# Fitting a minibinder around a loop proline of UPF0234 protein CL493_02965

The most distinctive residue at this site on UPF0234 protein CL493_02965 is a proline, sitting in the short loop between two strands. The binder designed against it was an 88-residue miniprotein. Every structure and binding effect described here was computed, and none was measured.

Target sequence: MPTFDITSEFDPQEVLNAVDQAHREISNRYDFRDTGTIVSYSENTITLKSSTSERLAASEQVLKEKFAKRNVSIKFLVDFKDESTPSEFKRFYNLKSGIDQDSSKKIIATIRENNKKIQCSYQNQQIRVTSKKRDDLQNVIQLVKDSKFDIPLNYGNFRD

Starting binder: GDDDDIVGIVAIPDYKGDKNKKREGIFEVRIVSKSGEKTYPASESVYKMAKFSINIISKIKGLLSKKELKKLIKEVAIIFKKILEYEQ

Computed backbone of the complex, before any changes:
């Protein structure tokens, strides 16, 4: 029976490339000069720092632009932690892969509500979608995309 | 006294990164001293006051000497330490 997998994955090299591009732009733009604004990436954590909250926000916008340019979903930047001091403003993004159990339940419920003949299983932080008809799988992909879940999703591993 | 060791204050918001969704858990304020740091859970109102104070200091820091800035940060951190301890 035709199957595919729904996953939530990022390419670490593309994230590194995006951060490097953001760092280069911030280093060269006049409006970041003397603001102490830094973008860095280590151990799946992207760190933004700046001397002001305004320049911190501007640096996030640059990062998002480079993510989009490299086709890395900006939904990976939704979950973050802030720390604010008088001298420095920081934002940390801890990049997570895999679909959590609560998100998987919402996705599966949406698929089955639309077409009860679709089989869904959640294993290894992925959702396997199975149907008798390949056209049903294409409809599921479009349904999930149109539902605009708040986690980044990938569709792959098509069989039969 | 013990307050003389205080050197800083950090405000930490309570949200999961979805700025349009209801916040979860407790806001935090961290008091930093030479000997270490302590993080306190804070009510939203106390967090907002701490964040406001941090923003004001940040905007005026260029008008202060290094010594004046350190003194201001220390005085603000002492005030918030007392507020946070009372709120516990």
């Amino acid at each position: 029976m035709p199957t595919f997998d729904i996953t939530s994955e990022f390419d670490p090299q593309e994230v590194l490339n995006a951060v490097d591009q953001a760092h280069r732009e911030i280093s060269n733009r006049y409006d970041f000069r003397d603001t102490g604004t830094i973008v860095s990436y280590s151990e799946n954590t992207i760190t933004l720092k700046s001397s002001t909250s305004e320049r911190l926000a501007a640096s996030e916008q640059v990062l998002k632009e480079k993510f989009a340019k490299r086709n890395v979903s900006i939904k990976f930047l939704v979950d973050f932690k802030d720390e604010s001091t008088p001298s420095e403003f920081k934002r940390f993004y801890n990049l997570k892969s895999g679909i959590d159990q609560d998100s998987s339940k919402k996705i599966i419920a949406t698929i089955r509500e639309n077409n009860k003949k679709i089989q869904c299983s959640y294993q290894n932080q992925q959702i396997r979608v199975t149907s008798k008809k390949r056209d049903d799988l294409q409809n599921v992909i479009q349904l999930v995309k149109d539902s605009k879940f708040d986690i980044p999703l990938n569709y792959g591993n098509f069989r039969d | 006294g013990d307050d003389d060791d205080i050197v800083g204050i950090v405000a930490i918001p309570d949200y999961k990164g979805d700025k349009n969704k209801k916040r979860e858990g407790i806001f935090e304020v961290r008091i930093v001293s030479k000997s270490g740091e302590k993080t306190y859970p804070a009510s939203e109102s106390v967090y907002k006051m701490a964040k406001f104070s941090i923003n004001i200091i940040s905007k005026i820091k260029g008008l202060l000497s290094k010594k004046e800035l350190k003194k201001l940060i220390k005085e603000v951190a002492i005030i918030f330490k007392k507020i946070l301890e009372y709120e516990q």

In the starting model, the target's Pro86 was surrounded by Ile54, Ile57 and Ser58 from the binder's first helix and Ile73 from its second. Binder Ser58 and Lys61 hydrogen-bonded to the target backbone there. The binder's first strand ran alongside the target strand leading into the proline.

Each round modified the best design so far, which I call the template.

## The strand pairing and its flank

Round 1 combined G17K in the binder's first strand with K21G in its second, and the variant was predicted to bind more strongly. Gly17 had only grazed target Val78, Asp79 and Phe80, whereas Lys17 formed a salt bridge with target Asp150. Position 21 had no lasting contact either way, and binder Tyr15 lost its contacts with target Phe80 and Asp82. A positive charge plausibly suited this acidic flank, though neither substitution was tested alone. Both entered the template.

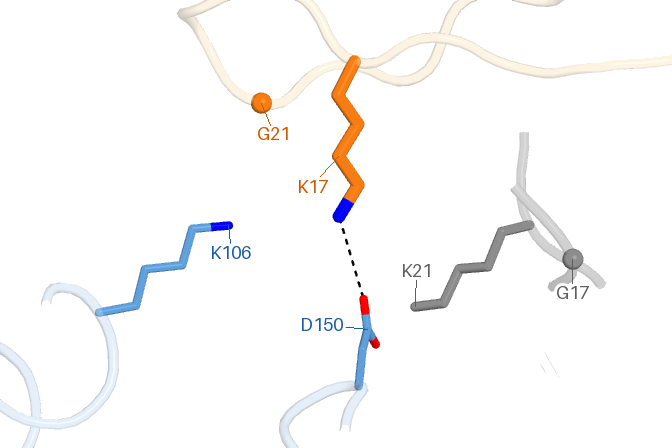
G17K and K21G with target Lys106 and Asp150, the old binder laid onto the new pose, showing old side chains in gray, new ones in orange and target residues in blue. Here and below, any dashes link polar atoms that lie close in one sampled model; only those that persist from model to model count as bonds in the text.

Round 2 paired A11P in the first strand with N55S in the first helix, and the modelled complex was likely far looser than the template's. Binder Ala11 had shared a backbone hydrogen bond with target Ser84, while Asn55 only brushed target Phe89. The variant had no reliable pose. Proline lacks an amide hydrogen and fits strands poorly, so it may have disrupted the pairing.

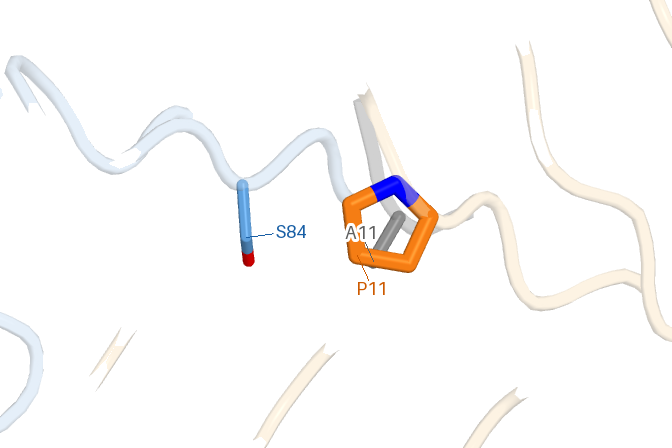
A11P beside target Ser84, with the variant laid onto the template's pose.

## The helix face over the proline loop

In round 3, the I54A variant was computed to be a much weaker binder than the template. From the first helix, Ile54 had lain across target Ser84, Thr85, Pro86 and Phe89. With alanine, no convincing complex emerged, presumably because a methyl group could not cover that surface.

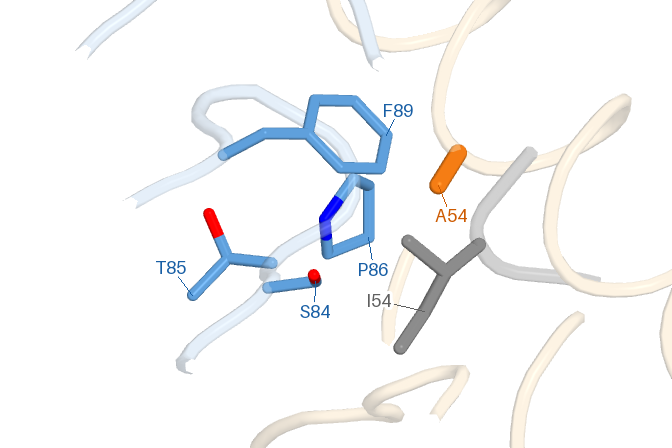
I54A with target Ser84, Thr85, Pro86 and Phe89.

In round 4, A11R with I57E greatly weakened the predicted association. Binder Ala11 had paired with target Ser84, and Ile57 had rested against target Pro86. The variant could not be placed with confidence. A carboxylate against the nonpolar proline ring could have been costly, as could a bulky arginine at the strand pairing.

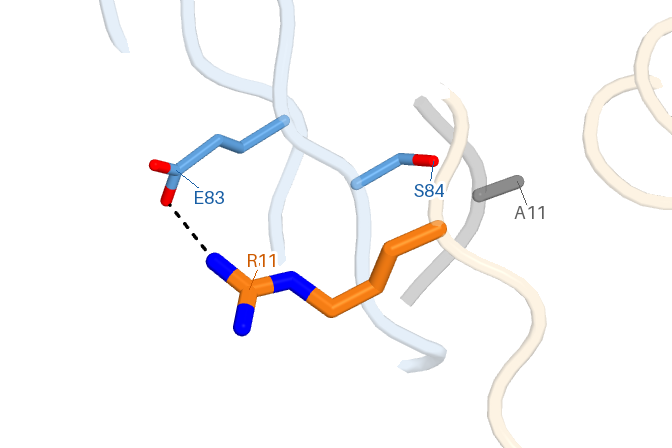
A11R with target Glu83 and Ser84.

Round 5 tried S58M, and the variant's modelled grip was far looser than before. Binder Ser58 had fitted against target Pro86 and Phe89 while hydrogen-bonding to the backbone of target Ser51 and Pro86. Methionine, which gave no dependable pose, has no hydroxyl and was probably too long for the space.

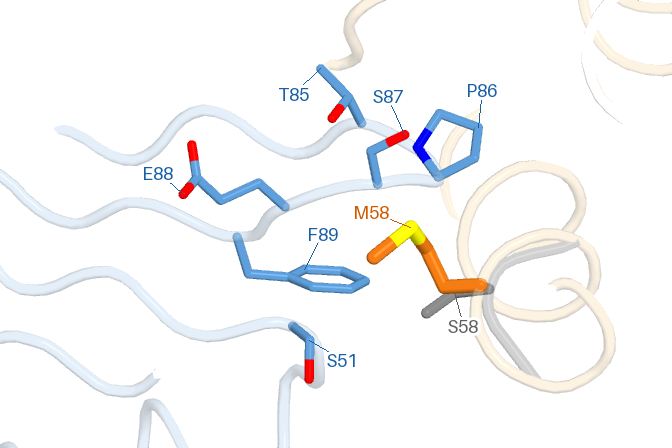
S58M laid onto the template's pose, with target Ser51 and Thr85 through Phe89.

Round 6 tried S58F, and this binder was expected to bind much less strongly. Again no clear pose replaced the serine's contacts. Since a flexible chain and an aromatic ring both fared badly, the position seemed to need small size, a hydroxyl, or both.

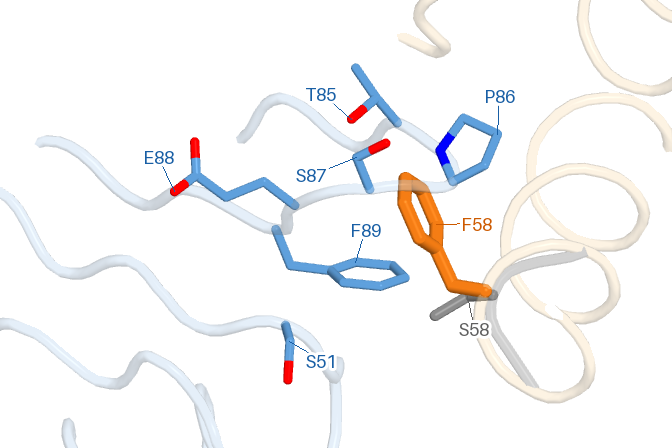
S58F laid onto the template's pose, with target Ser51 and Thr85 through Phe89.

Round 7 combined R23N in the second strand with K61S in the first helix, giving a complex predicted to be far looser. Binder Arg23 had no persistent partner, but Lys61 had hydrogen-bonded to the backbone of target Ser51, Pro86 and Ser87. Serine was probably too short to do the same, although with two substitutions and no trustworthy pose the cause stayed uncertain.

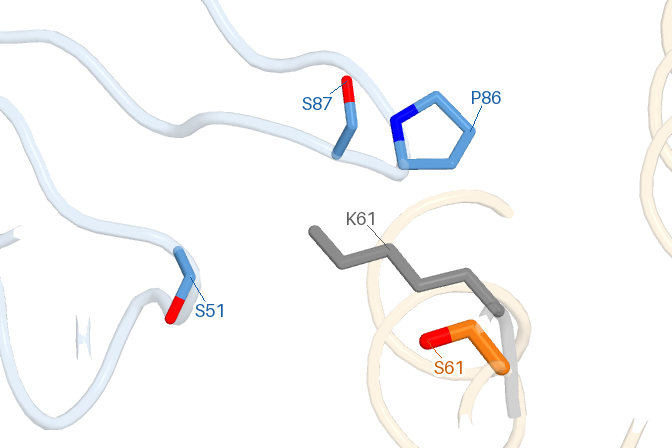
K61S with target Ser51, Pro86 and Ser87.

## The proline loop and the neighbouring strands

In round 8, the V10A variant was predicted to be about as good a binder as the template. In the first strand, Val10 had leaned on target Glu83 and Thr85, which alanine scarcely reached. Binder Ile9, however, gained contact with target Pro86, perhaps compensating. The template kept valine.

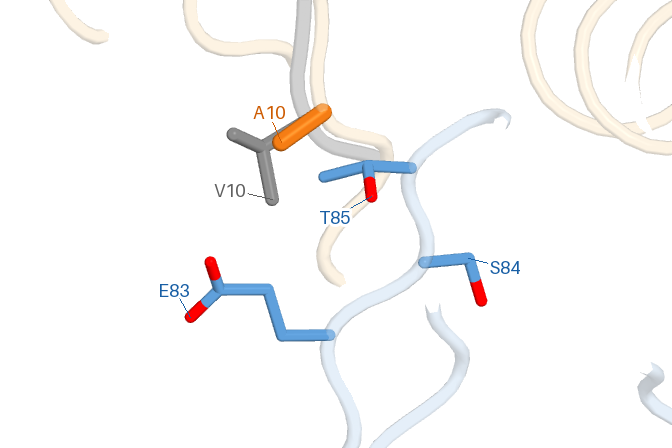
V10A with target Glu83, Ser84 and Thr85.

In round 9, K61D with I73F sharply weakened the computed association, leaving no credible pose. Aspartate could not donate hydrogen bonds to the target backbone as binder Lys61 could, and phenylalanine may have crowded target Pro86 where Ile73 had fitted. Either substitution could have been responsible.

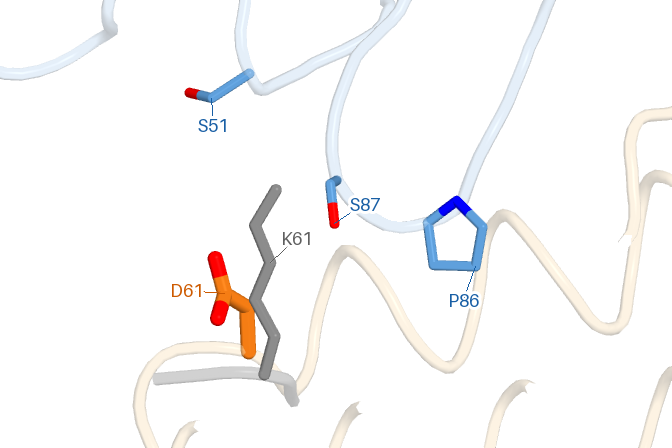
K61D laid onto the template's pose, with target Ser51, Pro86 and Ser87.

Round 10 paired R23F with N55H, and the predicted grip was much looser than before. Binder Arg23 had made no consistent contact, and Asn55 had only skimmed target Phe89. The variant's position was unresolved, and the earlier contacts did not explain so large a loss.

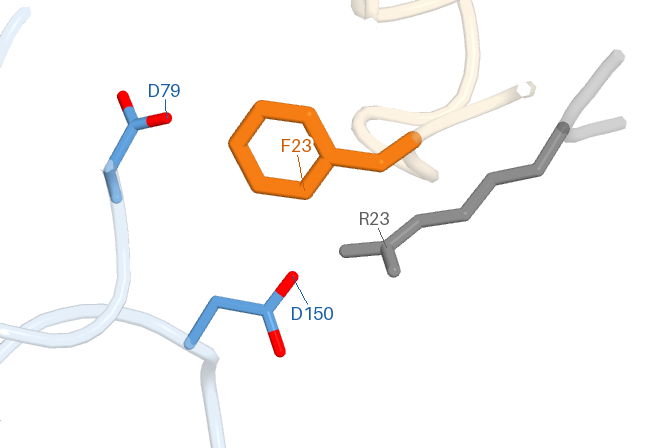
R23F laid onto the template's pose, with target Asp79 and Asp150.

Round 11 made K61L alone, and the binder was expected to bind less strongly. Its pose was uncertain, but a leucine side chain cannot hydrogen-bond to the backbone of target Ser51, Pro86 or Ser87. The loss, milder than in the paired Lys61 variants, suggested that the lysine's charged tip mattered in its own right.

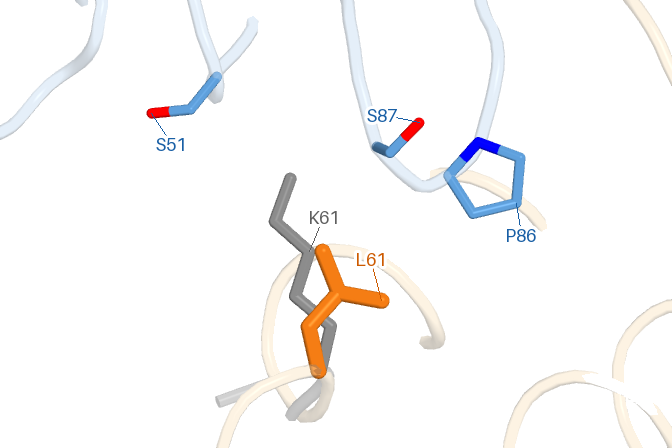
K61L with target Ser51, Pro86 and Ser87.

Round 12 combined R23H with I54H, and the modelled complex was likely far looser than the template's. Binder Arg23 had lacked a regular partner, whereas Ile54 had covered target Ser84 through Pro86 and Phe89. No firm pose was found. Flat, polar histidine may have filled that space poorly, which would fit the alanine result, though R23H could also have contributed.

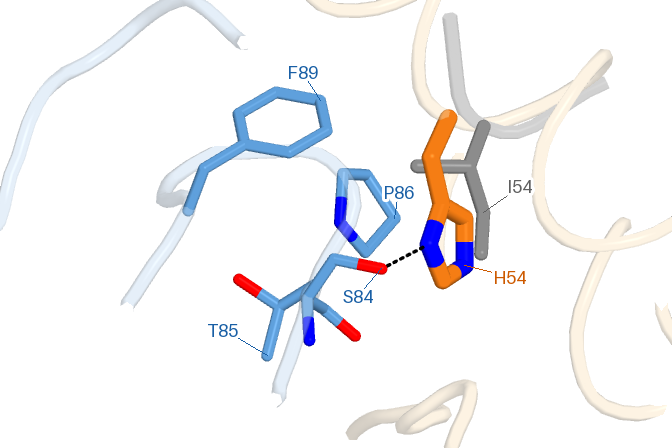
I54H with target Ser84, Thr85, Pro86 and Phe89.

## Around target Lys81 and along the rim

In round 13, the variant with D14Y in the first strand and I73V in the second helix was predicted to be the stronger binder. Asp14 had hardly met target Lys81, but Tyr14 lay against it and hydrogen-bonded to it. Val73 kept the contact with target Pro86.

Binder Ile12 also reached target Lys81, and binder Pro13 and Tyr15 gained backbone hydrogen bonds with target Asp82 and Phe80, respectively. Binder Ser58 lost its bond to target Ser51. The longer strand pairing plausibly explained the gain, and both substitutions joined the template.

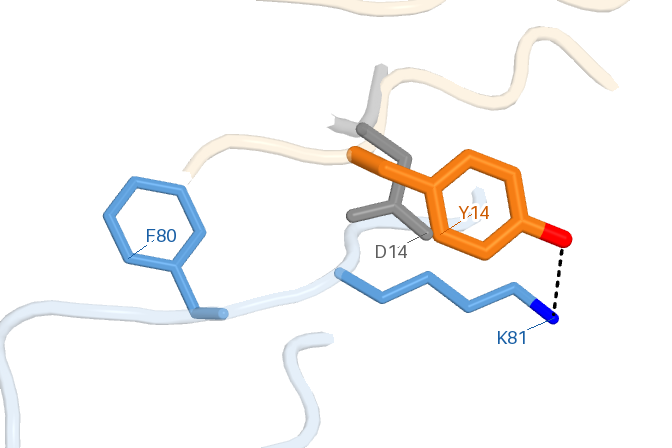
D14Y with target Phe80 and Lys81, the old binder laid onto the new pose.

In round 14, Y14D with the loop substitution S43T greatly weakened the predicted association. The restored Asp14 made only glancing contact with target Lys81, and the new contacts of binder Ile12, Pro13 and Tyr15 disappeared. Position 43 had no stable contact before or after. Because Val73 remained, this pointed to Tyr14 as the support for the longer pairing, although S43T kept the test from being clean. A ring lying along the lysine's carbon chain apparently served better than an opposite charge.

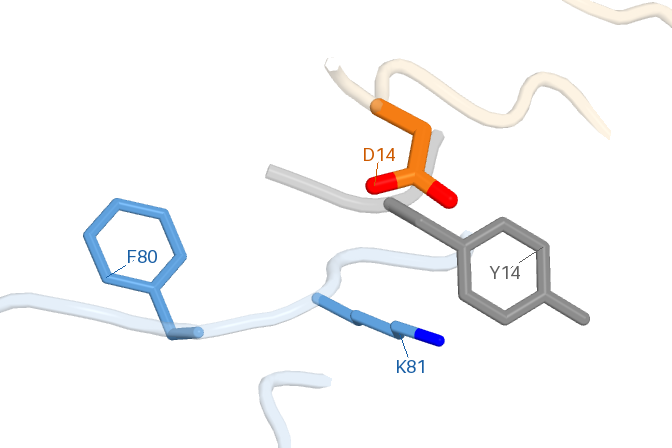
Y14D with target Phe80 and Lys81.

Round 15 paired the loop substitution K19E with K61H, and the computed grip was far looser than before. Binder Lys19 had been at the fringe of target Asp102 and Lys106, while Lys61 had bonded to the backbone of target Ser51 and Pro86. The variant had no well-defined pose. Shorter, mostly neutral histidine may have been a poor replacement for lysine, but the effect of K19E could not be separated.

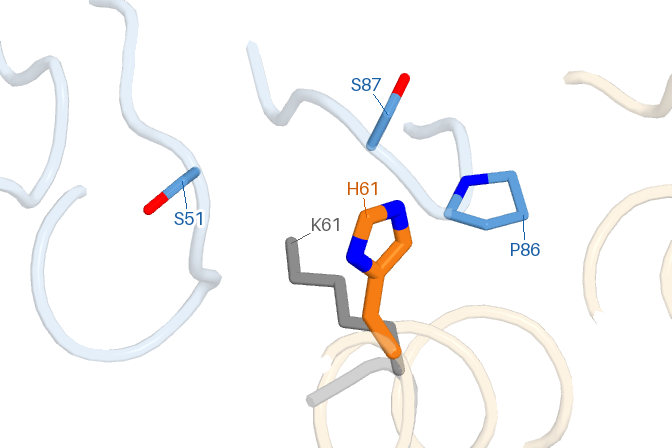
K61H with target Ser51, Pro86 and Ser87.

Round 16 made P13L in the first strand, and the binder was predicted to bind much more strongly. Leu13 kept the backbone hydrogen bond to target Asp82 but lost proline's packing against it. Binder Lys17 gained a salt bridge with target Asp100 and a hydrogen bond to target Ser103, and binder Arg23 settled against target Asp79.

Meanwhile, binder Ile12 lost its packing against target Lys81, Tyr14 its hydrogen bond to that lysine, and Tyr15 its backbone bond to target Phe80. As leucine added no contact of its own, removing proline's backbone constraint may have let the strand sit more favorably. The substitution was kept.

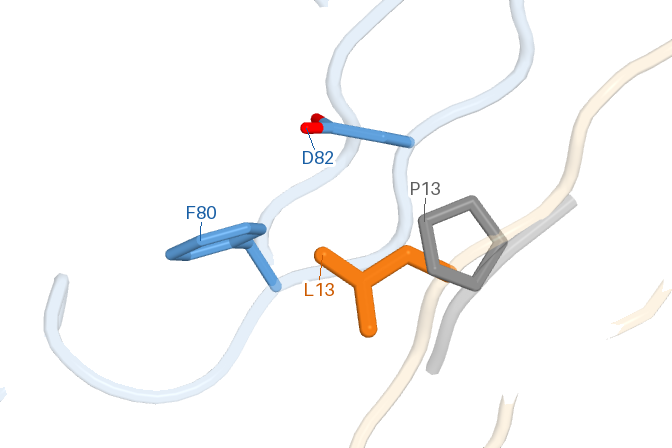
P13L with target Phe80 and Asp82.

## The whole interface

The best design carried P13L, D14Y, G17K, K21G and I73V, and was predicted to bind far more strongly than the starting binder, with a confidently modelled interface.

Final binder: GDDDDIVGIVAILYYKKDKNGKREGIFEVRIVSKSGEKTYPASESVYKMAKFSINIISKIKGLLSKKELKKLVKEVAIIFKKILEYEQ

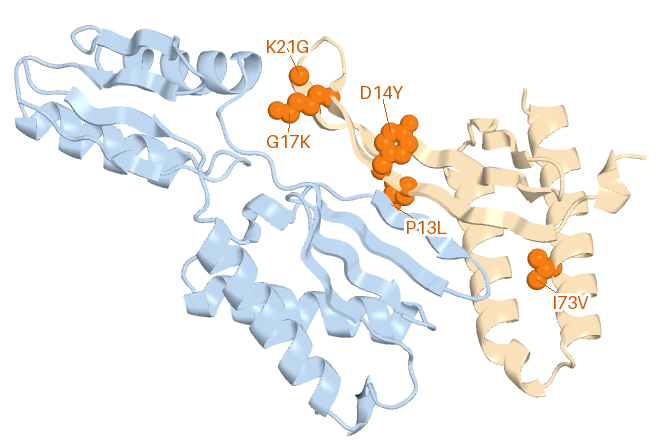
The whole final complex, with the target pale blue, the binder pale orange and side chains that differ from the start as orange spheres.

Around target Pro86, the predictions favored an aliphatic cradle made of binder Ile54, Ile57 and isoleucine or valine at 73. Beside it, they favored small, polar Ser58 and long, positive Lys61, both bonding to the target backbone. Single substitutions supported the choices at 54, 58 and 61 most directly.

Along the target strand, they favored backbone pairing through binder Ala11 and Leu13, with Tyr14 against target Lys81, while position 10 accepted valine or alanine. Positive side chains suited the acidic flank, where binder Lys17 ended up bridging to target Asp100, and Arg23 to target Asp79 and Asp150.

The predictions argued against shrinking binder position 54, putting bulky side chains at 58, replacing the lysine at 61 or keeping proline at 13. With less certainty, since these came in pairs, they also disfavored proline or arginine at 11, aspartate at 14, glutamate at 57, phenylalanine at 73, and replacing Arg23 or Asn55.